Scientist: The target is a phosphohistidine phosphatase. Where does our 64-residue minibinder sit on it?

Target sequence: MTQQRRLIVLRHAKADWPDVPDELRPLAERGRADAAAAGRWLAAHGLVPDRVLCSTAVRTRQTWELAEPALGGAPELVLEPRAYKGEVDELIGLVRALPPMVRTAMLVGHRPEVQELVLALAGERESEPLERLREKFATAGIAVLDVPGEWSQLVPGSVELTEYAVPRG

Starting binder sequence: HLSPSQREMLAELARVVRAYRRGKIKSYNELLKELAKVVGMSVEELQKDEFLREQLEKIIEYYE

Colleague: It covers a loop-rich site, with basic residues around the target's H12 and acidic ones such as D19, E87 and E113. All structures and binding outcomes here are computed, and none is measured.

Scientist: Take R21F. The binder's R21, in helix 1, forms a salt bridge with target E113, hydrogen-bonds to Y84 and rests against D22, Y84 and H110, near the like-charged R59.

Colleague: That mutant is predicted to bind far more weakly, with no reliable pose. Phenylalanine probably cannot replace arginine's charge and hydrogen bonding.

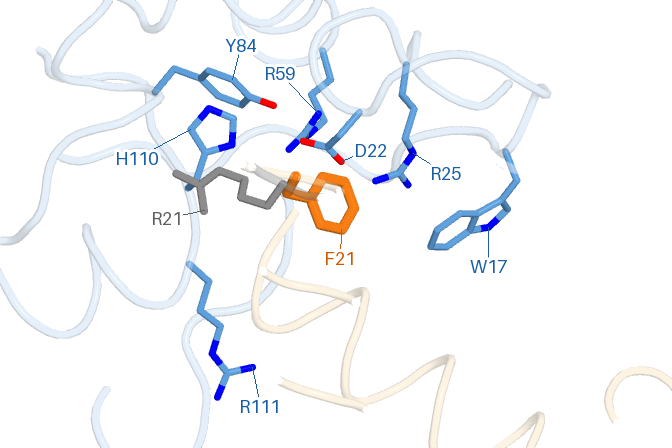
R21F overlaid on the earlier pose, with the old side chain gray, the new one orange and target residues, including D22, Y84 and H110, blue. Here and below, any dashes link polar atoms that lie close in one sampled model; only those that persist from model to model count as bonds in the text.

Scientist: What about Y62W? This helix 4 tyrosine lies against target R111 and P112.

Colleague: We expect a weaker binder. Its placement is uncertain, but the larger ring may fit that surface poorly.

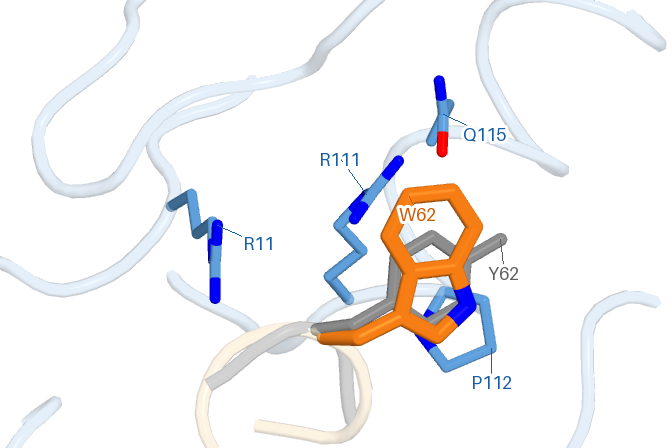
Y62W with target R11, R111, P112 and Q115.

Scientist: In helix 2, N29 touches target D19 and hydrogen-bonds to it through both backbone and side chain. What does N29H do?

Colleague: Predicted binding weakens. No dependable pose emerges, though histidine may be unable to reproduce asparagine's hydrogen-bond geometry.

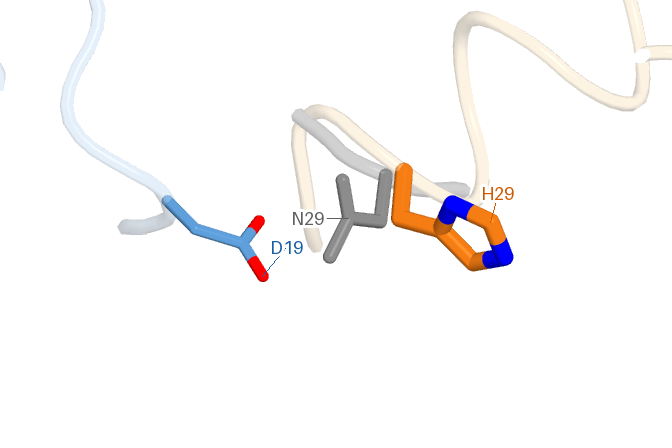
N29H beside target D19.

Scientist: And N29G, at that same contact with D19?

Colleague: It is also expected to bind more weakly. The new contacts are unclear, but glycine has no side chain to offer D19, which could account for it.

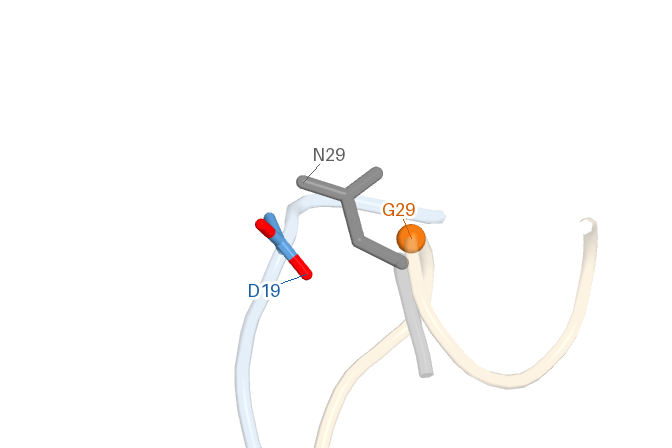
N29G beside target D19.

Scientist: R18, in helix 1, makes a salt bridge with target E87. How does R18Y fare?

Colleague: The prediction is a weaker binder, without a settled pose. Losing the positive charge opposite E87 is the likely cost.

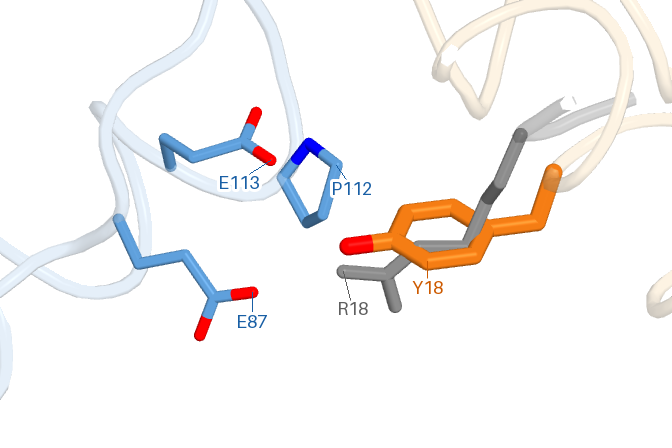
R18Y with target E87, P112 and E113.

Scientist: What if R18H puts histidine in place of that E87 partner?

Colleague: Binding is predicted to be much weaker, and the pose is again uncertain. Histidine is short and mostly neutral, so both substitutions suggest a need for a long, positive side chain.

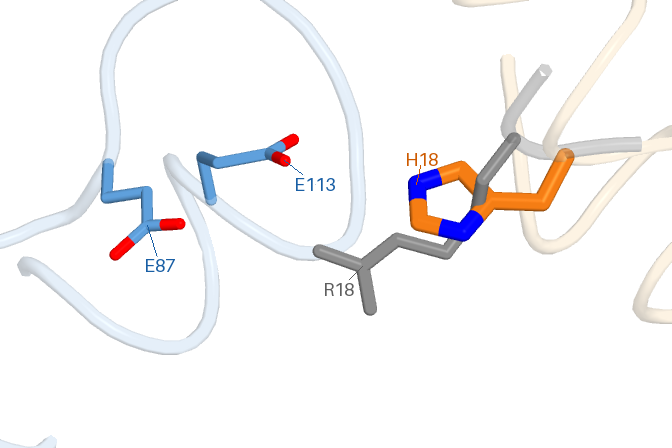
R18H with target E87 and E113.

Scientist: Y63, in the binder's terminal loop, leans on target P112. What happens with Y63I?

Colleague: A far weaker binder is expected. It cannot be placed with confidence, but a branched side chain may be a poor substitute for a flat ring against proline.

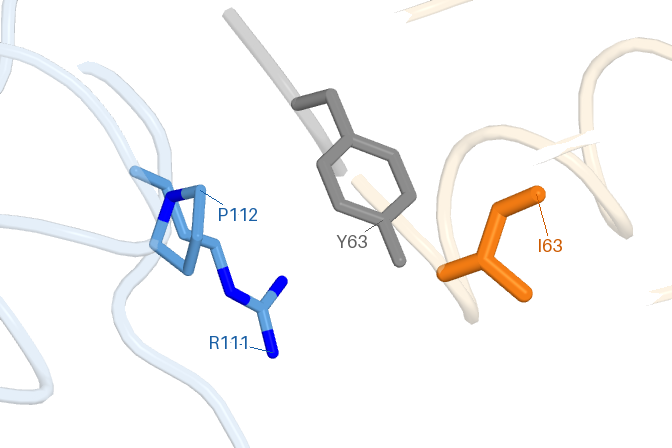
Y63I overlaid on the earlier pose, with target R111 and P112.

Scientist: E61, in helix 4, has a salt bridge to target K14 and a backbone hydrogen bond to R11. What about E61D?

Colleague: This mutant is predicted to bind far more tightly and becomes the working design. D61 keeps the backbone bond and trades K14 for salt bridges with target R11 and R111. Binder R21 gains a hydrogen bond to R111's backbone, while binder E64's backbone gains one to target R11 and loses one to H110. The shorter side chain seems to position its charge well for both arginines.

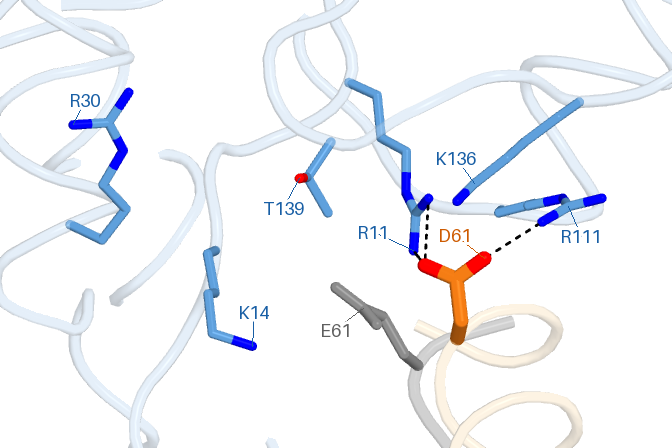
E61D with target R11, K14 and R111 among the surrounding residues.

Scientist: On this new background, what does N29G do to the asparagine's hold on target D19?

Colleague: Predicted binding is far weaker. Only the backbone bond to D19 survives there, and binder R21 loses its bond to target R111. The asparagine side chain appears to matter in both backgrounds.

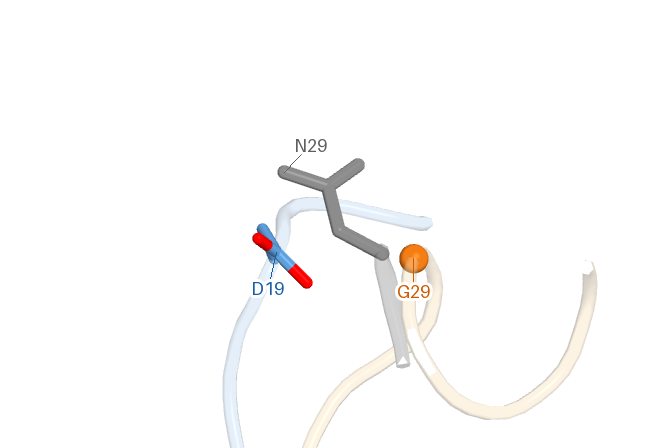
N29G in the design carrying D61, beside target D19.

Scientist: Consider E64D. The binder's terminal E64 rests on target H12, pairs with R25 and hydrogen-bonds through its backbone to R11, H12 and R111.

Colleague: It is expected to be a stronger binder, so E64D joins the working design. D64 retains those contacts and adds a hydrogen bond to target H12 and a salt bridge to R59. These presumably outweigh its new proximity to the target's negative D22.

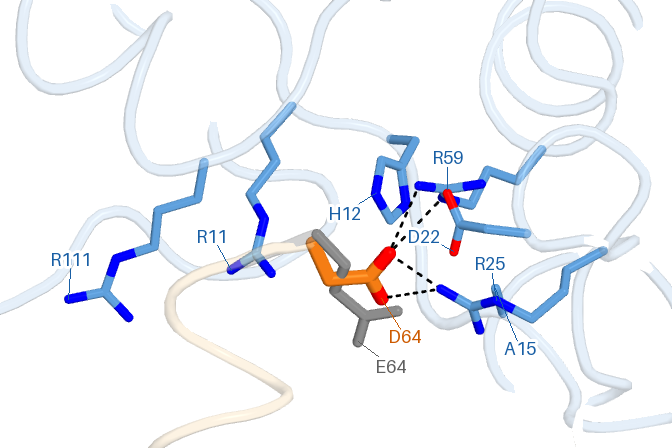
E64D with target H12, D22, R25, R59 and their neighbours.

Scientist: The binder's loop residue S27 touches target D19 and hydrogen-bonds to it. What comes of S27T?

Colleague: Predicted binding is about the same, so serine stays. Threonine makes both contacts, probably because it also carries a hydroxyl.

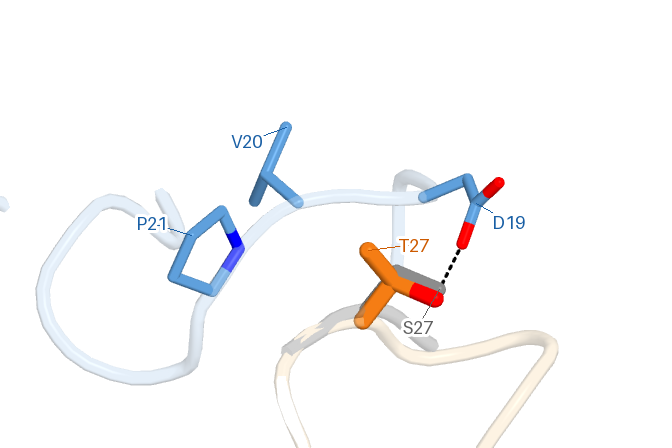
S27T with target D19, V20 and P21.

Scientist: And R21E? Binder R21 now pairs with target E113, touches H110 and bonds to the backbones of Y84 and R111, still near R59.

Colleague: That mutant is predicted to bind much more weakly. Glutamate loses those contacts, makes a backbone hydrogen bond to target K85 and sits against the like-charged D22. Together with R21F, this suggests the pocket needs a positive hydrogen-bond donor.

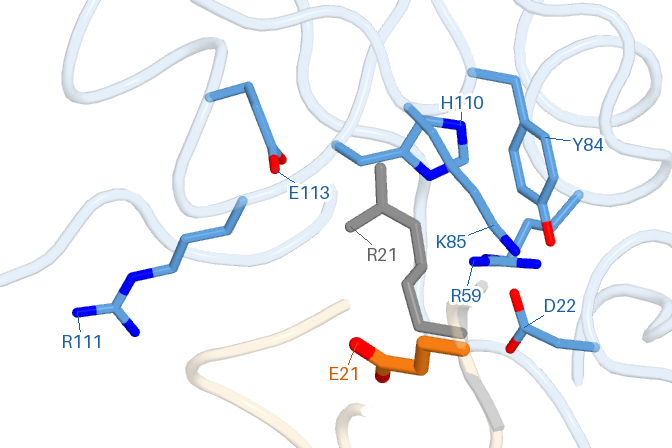
R21E amid target D22, R59, Y84, K85 and E113.

Scientist: How about Y62K, replacing the ring that lies on target R111 and P112?

Colleague: The expectation is a weaker binder. Lysine only grazes those residues. Since tryptophan also falls short, tyrosine's particular size and shape may be what fits.

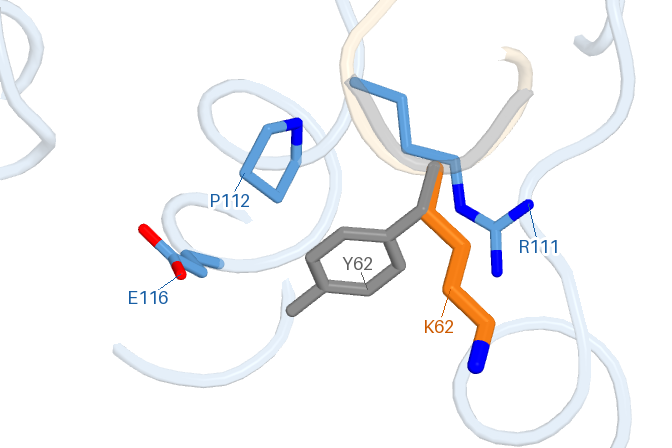
Y62K with target R111, P112 and E116.

Scientist: I60, in helix 4, sits against target W17. What does I60V give?

Colleague: There is little change in predicted binding, and the mutation is not kept. Valine still meets W17, although binder S27 no longer nestles against target D19. The extra carbon of isoleucine seems dispensable.

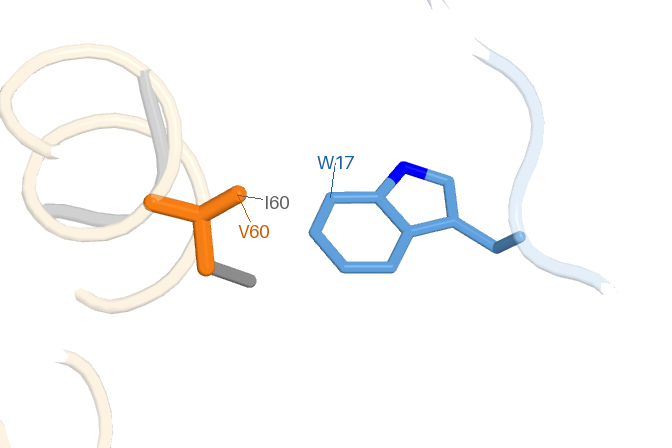
I60V beside target W17.

Scientist: What about Y63W, at the binder's terminal-loop contact with target P112?

Colleague: It is expected to be a much weaker binder. Tryptophan hardly contacts target R111 or P112. Binder D61 loses both salt bridges, and Y62 comes off P112. New contacts from binder E57, Y62 and D64 to target W17, R111 and H110, respectively, do not compensate. The bulkier ring probably disturbs how the whole tail sits.

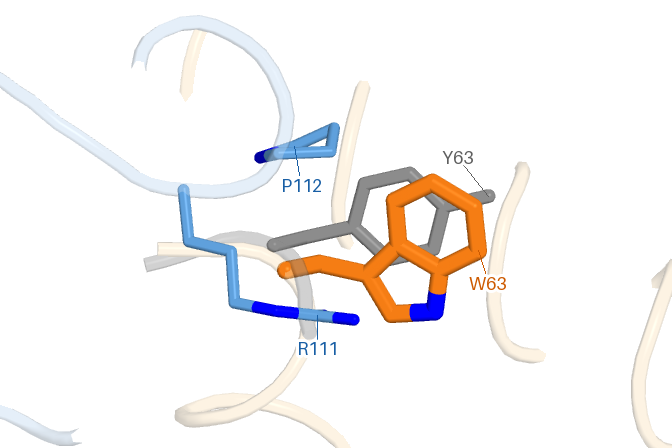
Y63W with target R111 and P112.

Scientist: And I60K, putting lysine where isoleucine meets target W17?

Colleague: Tighter binding is predicted, and the working design takes up I60K. Lysine still lies against W17, while binder R21 loses its bond to target R111, so the contacts do not explain the gain. An attraction between the positive charge and the aromatic ring is one possibility.

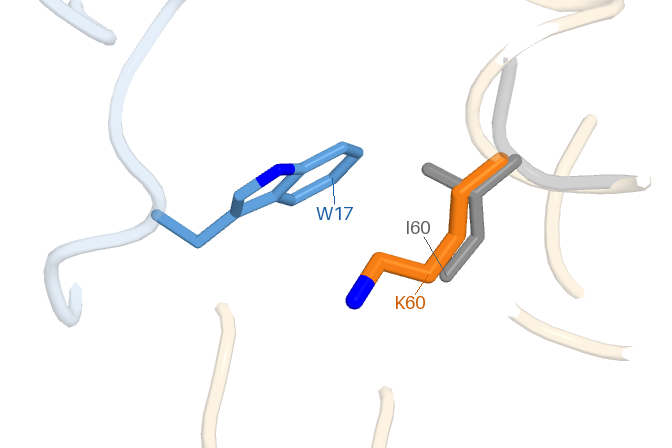
I60K beside target W17.

Scientist: What if K60F then replaces that lysine against W17?

Colleague: Predicted binding is essentially unchanged, so lysine remains. Phenylalanine also rests on W17, and binder R21 loses its packing against target Y84. Charge is apparently not required, and contact between rings may serve equally well.

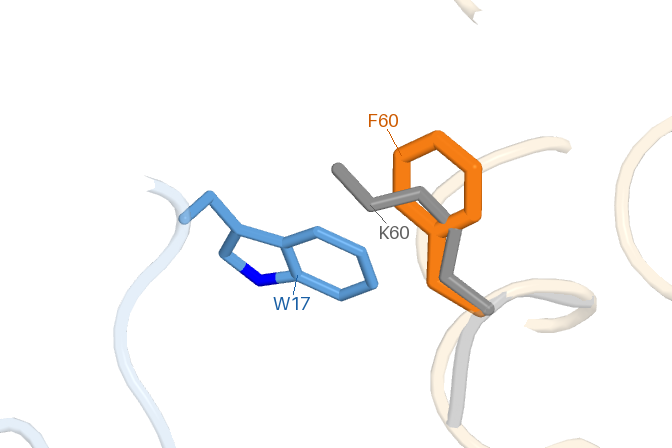
K60F beside target W17.

Scientist: Which design comes out best overall?

Colleague: The one carrying I60K+E61D+E64D. It is predicted to bind far more tightly than the start, with a confidently modelled interface.

Final sequence: HLSPSQREMLAELARVVRAYRRGKIKSYNELLKELAKVVGMSVEELQKDEFLREQLEKIKDYYD

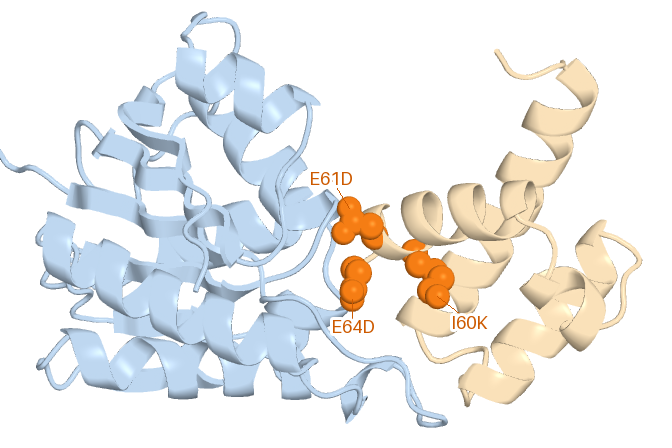
The final complex, with the target pale blue, the binder pale orange and the side chains of I60K+E61D+E64D as orange spheres.

Scientist: So what does this target want from a binder?

Colleague: The predictions favor short acidic side chains in its basic pocket: aspartate at binder position 61 for target R11 and R111, and at 64 for H12, R25 and R59. They favor arginine at binder positions 18 and 21, facing target E87 and E113. Binder R22 bridges to both glutamates too, though no mutant tests it.

Asparagine is preferred at 29 for target D19, and tyrosine at 62 and 63 around target P112. Position 60 is more tolerant, with lysine or phenylalanine favored over isoleucine or valine against target W17, and 27 accepts serine or threonine.

The predictions argue against removing the positive charge at 18 or 21, putting histidine or glycine at 29, and replacing tyrosine 62 or 63 with tryptophan or with the nonaromatic residues tried there.